Substitutions in a minibinder against bacterial glucose-6-phosphate isomerase

The starting design is a helical minibinder of 81 residues that rests its third and fourth helices on a loop-rich surface of bacterial glucose-6-phosphate isomerase. All structures and outcomes described here are computed predictions, and none has been checked by experiment.

Target sequence: MDINLKNLTPDIRYLDDMKKVCYDQEWFASAENFELYFMYRGIEKKNGIRYDITVIPANMLGNEFVKTKGHYHIGKYQEVYTVLEGQAIYLMQKKKIDDEIEDIYVVKAKKGDVVVIPSDYGHITINPSSIEDLKMANWIDSDCKSDYSLFEKFQGACYYYLATENGASWVKNEHYKNIPDLRFEEPLKEVPKDLDFLKAS

Starting binder sequence: SKEEILRALQELFDAVARRIEGAEALRELREQVAAGGPTNFLVVKFQRILREAGGMSPEEKREAMERFRALLRELRREAER

Both helices converge on the target loop containing Ser130, Ile131 and Glu132. Binder Thr39, Asn40 and Val43 approach it from helix 3, and Arg69, Leu72, Arg73 and Arg76 from helix 4. Elsewhere, helix 3 meets target Thr164 and Glu165, passes the loop around Met60 and reaches Trp27. Each variant is made from the current lead, initially this design, and compared with it.

1. Gln47→Met replaces a helix 3 glutamine that hydrogen-bonds to the backbone of target Met60 and Gly62. The substitution is predicted to be deleterious and is dropped. Methionine lies against Met60 but makes neither bond, and binder Val44 loses contact with target Asn63. Nonpolar packing appears to be a poor exchange for polar bonds to this exposed backbone.

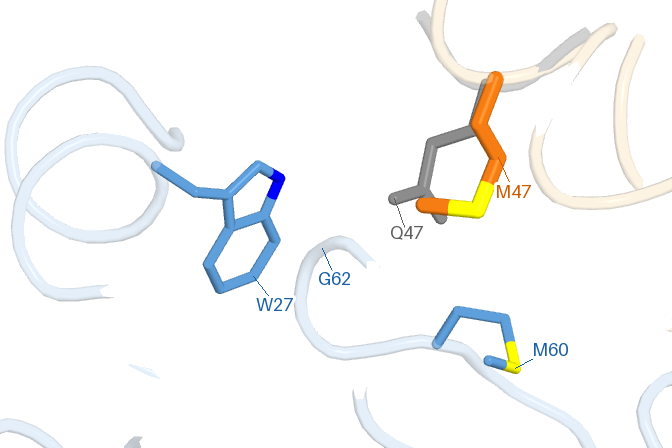
Gln47→Met near target Trp27, Met60 and Gly62, with the old side chain in gray, the new one in orange and target residues in blue. The close-ups each come from a single predicted structure, whose polar contacts are dashed; the text follows the consensus of the predictions, so the two can differ.

2. Thr39→Ile alters a helix 3 residue that rests against target Ile131. The variant comes out ahead in the prediction and becomes the current lead. Ile39 has the same partner, so the gain probably reflects a better chemical match: a larger, wholly nonpolar side chain covers the target isoleucine without bringing a hydroxyl group close to it.

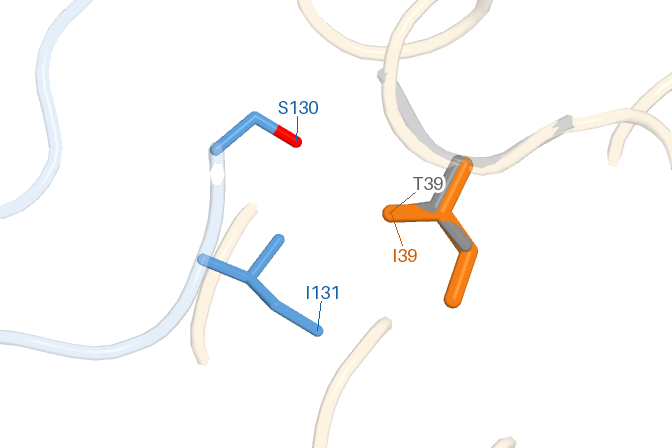
Thr39→Ile beside target Ser130 and Ile131.

3. Phe41→Arg exchanges an aromatic ring on helix 3 that lies against target Thr164 and Glu165. The predicted effect is strongly deleterious, so Phe41 stays. Arginine forms a salt bridge with Glu165 but gives up Thr164. Binder Gln47 gains a hydrogen bond to the backbone of target Met60, while binder Asn40 loses its packing on target Ser130 and its bond to that residue's backbone, and binder Val44 parts from target Asn63. The charge pair seemingly cannot repay the loss of the ring and the disturbance around it.

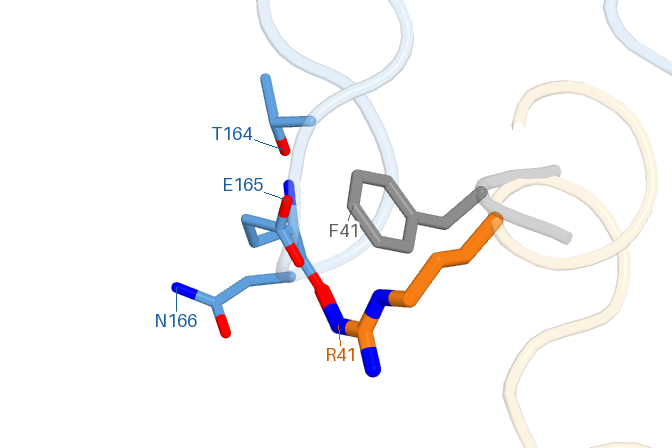
Phe41→Arg with target Thr164, Glu165 and Asn166.

4. Arg73→Trp changes a helix 4 arginine that touches target Ile131 and Glu132 and hydrogen-bonds to the Ile131 backbone. This variant falls far behind in the prediction and is set aside. Tryptophan retains only the packing against Ile131, and binder Arg76 no longer packs against Glu132. The likely costs are the missing hydrogen bond, the loss of positive charge beside a glutamate, and the rigid bulk of the ring.

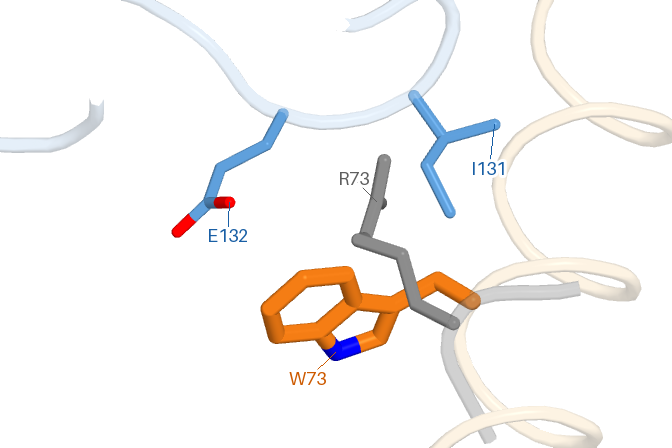
Arg73→Trp next to target Ile131 and Glu132.

5. Arg51→Leu removes a helix 3 arginine that, in the current lead, contacts target Trp27, Ser30 and Ala31, bonding to the backbone of the first two and to the serine side chain. The substitution is predicted to be neutral, and Arg51 is retained. Leucine only grazes Trp27 and Ser30. These hydrogen bonds may be worth little because water can replace them at the edge of the interface.

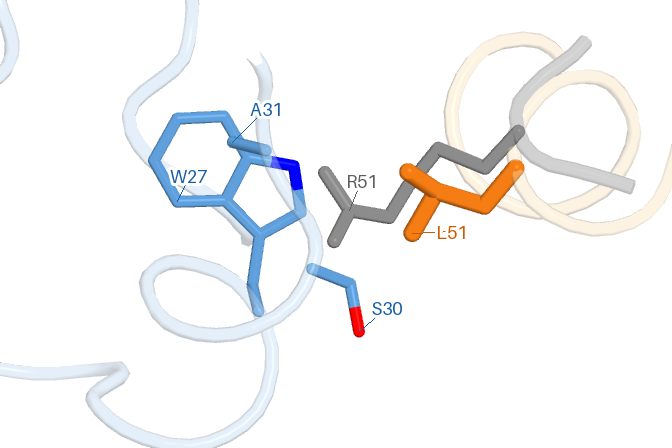
Arg51→Leu facing target Trp27, Ser30 and Ala31.

6. Asn40→Asp places a charge on a helix 3 residue that packs against target Phe65 and Ser130 and hydrogen-bonds to both the backbone and side chain of that serine. Predicted to be beneficial, it joins Ile39 in the current lead. Aspartate makes the same contacts, so these alone do not explain the gain. Plausibly, a carboxylate accepts the hydrogen bonds more strongly than an amide while occupying nearly the same space.

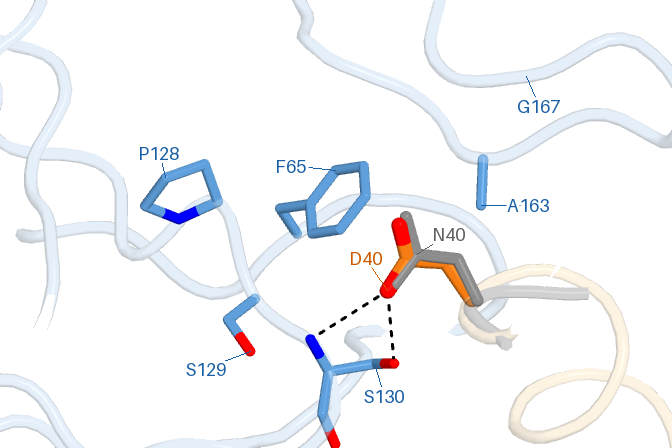
Asn40→Asp among target Phe65, Pro128, Ser129, Ser130, Ala163 and Gly167.

7. Pro38→Asp modifies the binder loop just before helix 3, where proline has only a glancing contact with target Glu165. The variant comes out level in the prediction and is not adopted. Aspartate brushes target Thr164, Glu165 and Gly167, probably too lightly for its charge to matter.

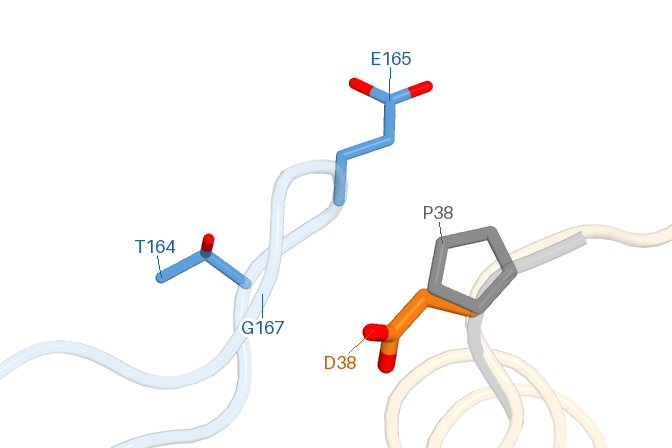
Pro38→Asp near target Thr164, Glu165 and Gly167.

8. Val33→Ile enlarges a helix 2 residue that has no consistent contact with the target. The predicted effect is neutral, leaving the current lead as it is. Isoleucine also stays clear of the target, and the binder appears to accommodate the extra carbon.

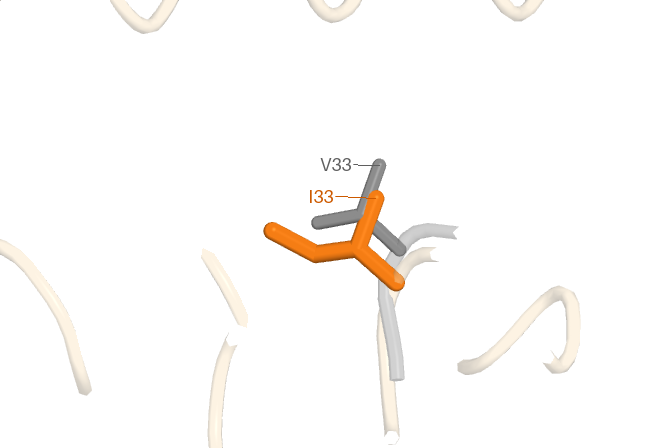
Val33→Ile, with no target residue near enough to be drawn.

9. Val44→Ser puts a hydroxyl group on helix 3 where valine sits against target Met60 and Asn63. It comes out neither ahead nor behind in the prediction, and Val44 is kept. Serine hydrogen-bonds to target Asn63 and the Gly62 backbone, while binder Pro38 and Phe41 gain packing against target Glu165 and Ala163, respectively. These additions may roughly offset the lost valine contacts.

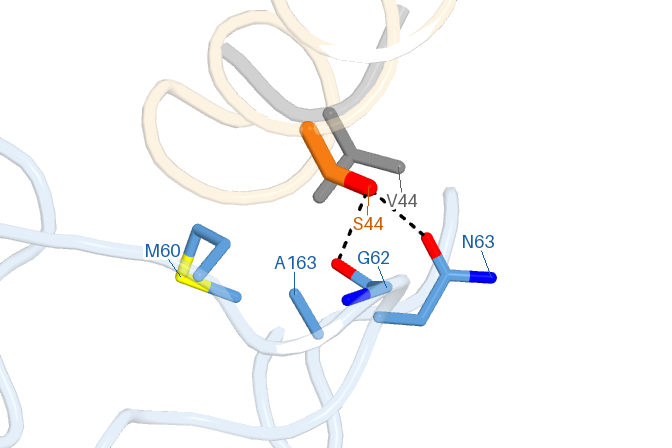
Val44→Ser with target Met60, Gly62, Asn63 and Ala163.

10. Arg69→Glu reverses the charge of a helix 4 residue that lies against target Ala58 and Ile131 and hydrogen-bonds to the Ser130 backbone. The substitution is predicted to be highly deleterious and is discarded. Glutamate keeps only the Ile131 contact. It is shorter than arginine and cannot donate a hydrogen bond to a backbone carbonyl, which probably accounts for much of the loss.

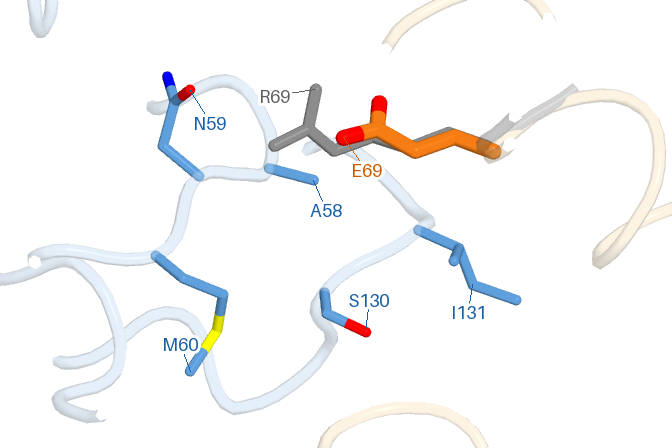
Arg69→Glu amid target Ala58, Asn59, Met60, Ser130 and Ile131.

11. Arg69→Asp puts a shorter acid in place of the same arginine, which links target Ala58 with Ser130 and Ile131. The prediction places it far behind the current lead, which keeps Arg69. No reliable binding arrangement emerges, so new contacts cannot be assigned. The two acids together suggest a need for the reach, hydrogen bonding or positive charge of arginine, without separating these properties.

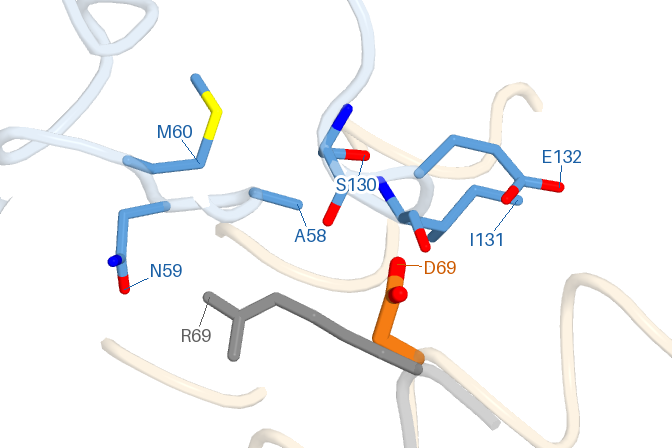
Arg69→Asp superimposed on the earlier design's pose, with target Ala58, Asn59, Met60, Ser130, Ile131 and Glu132.

12. Ala25→Pro changes a helix 2 alanine that makes no lasting contact with the target. The outcome is neutral in the prediction, and the substitution is not carried forward. Proline likewise finds no target partner. Although it often disrupts helices, any distortion here apparently spares the binding face.

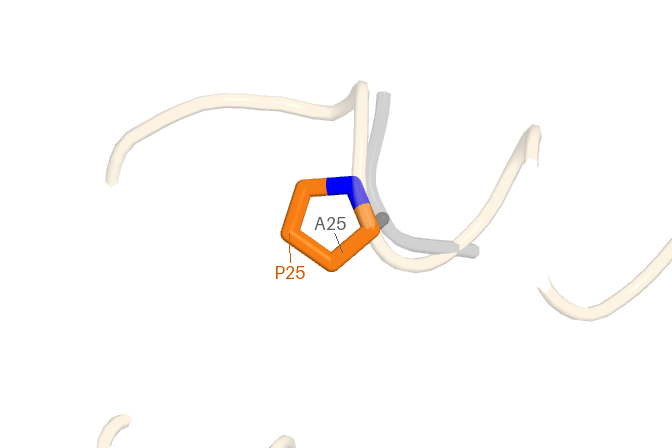
Ala25→Pro, with no target residue within drawing range.

13. Asp40→Tyr introduces an aromatic ring where aspartate touches target Phe65 and bonds to the backbone and side chain of Ser130. A large deleterious effect is predicted, and Asp40 remains. Tyrosine packs against target Phe65, Ala163 and Gly167, and only its main chain bonds to Ser130. The broader packing seems unable to replace the close polar fit of a short side chain.

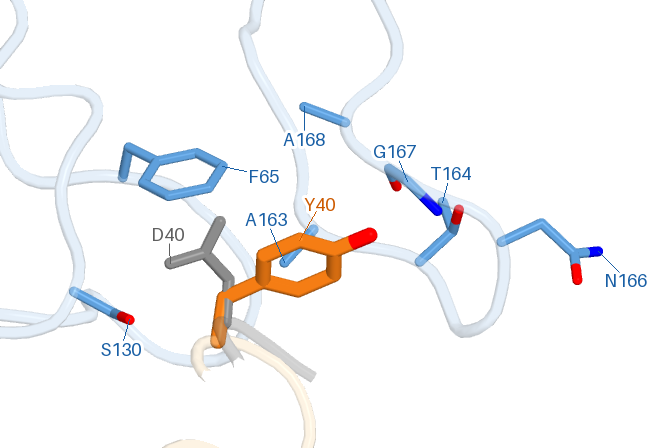
Asp40→Tyr among target Phe65, Ser130, Ala163, Thr164 and Gly167.

14. Arg76→Glu reverses a charge on helix 4, where arginine rests on target Glu132 and forms a salt bridge with it. The variant is predicted to be on a par with the current lead, which is unchanged. Glutamate packs against target Ile131 and sits close to the like charge of Glu132. The contacts do not readily explain this tolerance, though solvent may screen both the attraction and the repulsion.

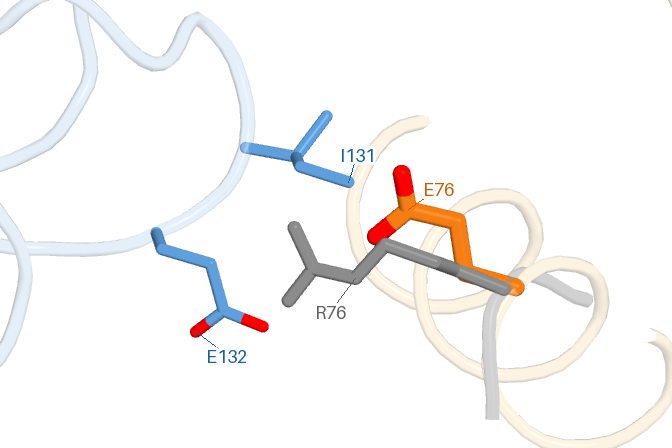
Arg76→Glu beside target Ile131 and Glu132.

15. Pro58→Ile replaces a helix 4 proline that leans on target Glu32. The substitution is predicted to be neutral, so proline stays. Isoleucine makes the same contact, suggesting that either nonpolar side chain serves at this outlying site.

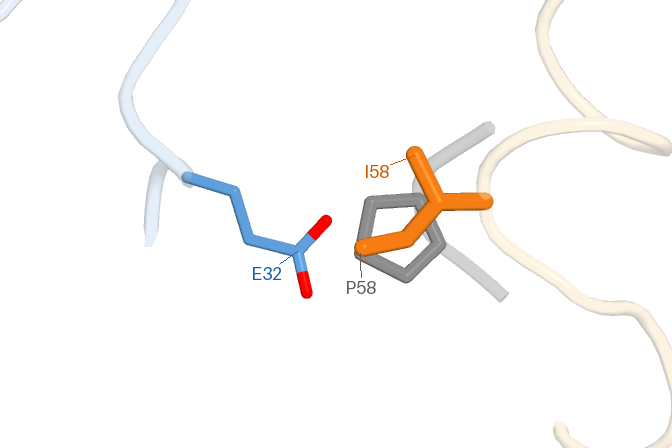
Pro58→Ile next to target Glu32.

16. Asp40→Met substitutes a flexible, nonpolar chain for the aspartate that meets target Phe65 and hydrogen-bonds to Ser130. The variant comes out behind in the prediction and is not kept. Like tyrosine, methionine contacts target Phe65, Ala163 and Gly167 and bonds to Ser130 only through its main chain. Loss of the side-chain hydrogen bonding is the likely shared cost, and flexibility may explain the milder penalty for methionine.

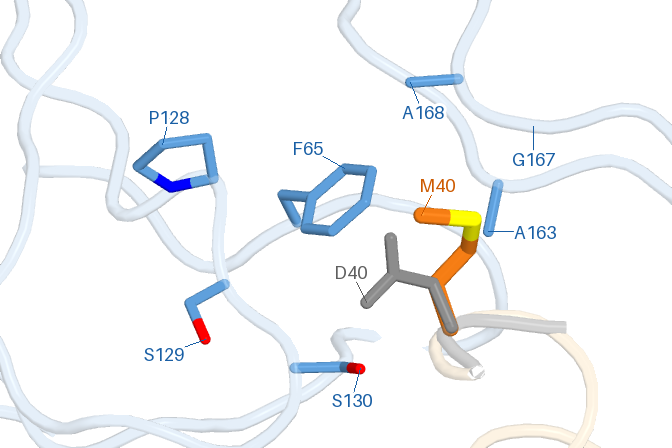
Asp40→Met among target Phe65, Pro128, Ser129, Ser130, Ala163 and Gly167.

The best design overall is Thr39→Ile/Asn40→Asp. It comes out far ahead of the starting design in the prediction, and its interface is modelled with confidence.

Final binder sequence: SKEEILRALQELFDAVARRIEGAEALRELREQVAAGGPIDFLVVKFQRILREAGGMSPEEKREAMERFRALLRELRREAER

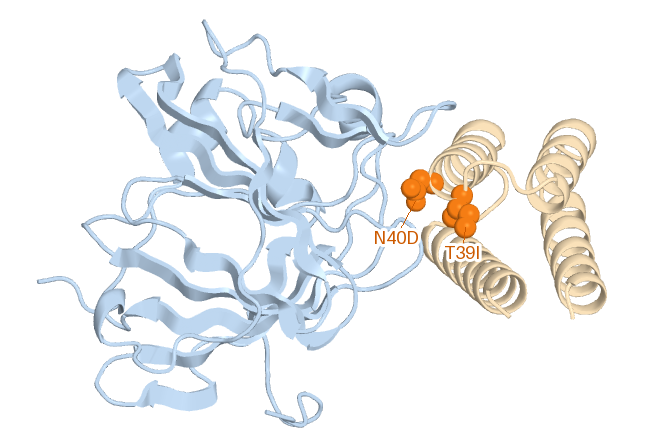
The whole final complex, with the target in pale blue, the binder in pale orange, and binder Ile39 and Asp40 as orange spheres.

The predictions favor a binder that holds the target's Ser130–Ile131 loop through hydrogen bonds flanked by nonpolar packing. On the binder, this means a short hydrogen-bond acceptor at position 40, with aspartate the best of those tried, a hydrophobic isoleucine at 39, and arginines at 69 and 73 that reach the loop's backbone. They also favor retaining Phe41 against target Thr164 and Glu165, and the polar Gln47 at the backbone of target Met60. Binder positions 25, 33, 38, 44, 51, 58 and 76 each tolerate the one substitution tried, without gain. The changes to avoid are bulky or nonpolar residues at 40, acids at 69, tryptophan at 73, arginine at 41 and methionine at 47. Most of these sacrifice a hydrogen bond to the target backbone in the central part of the interface, a loss that new packing does not repay in the models.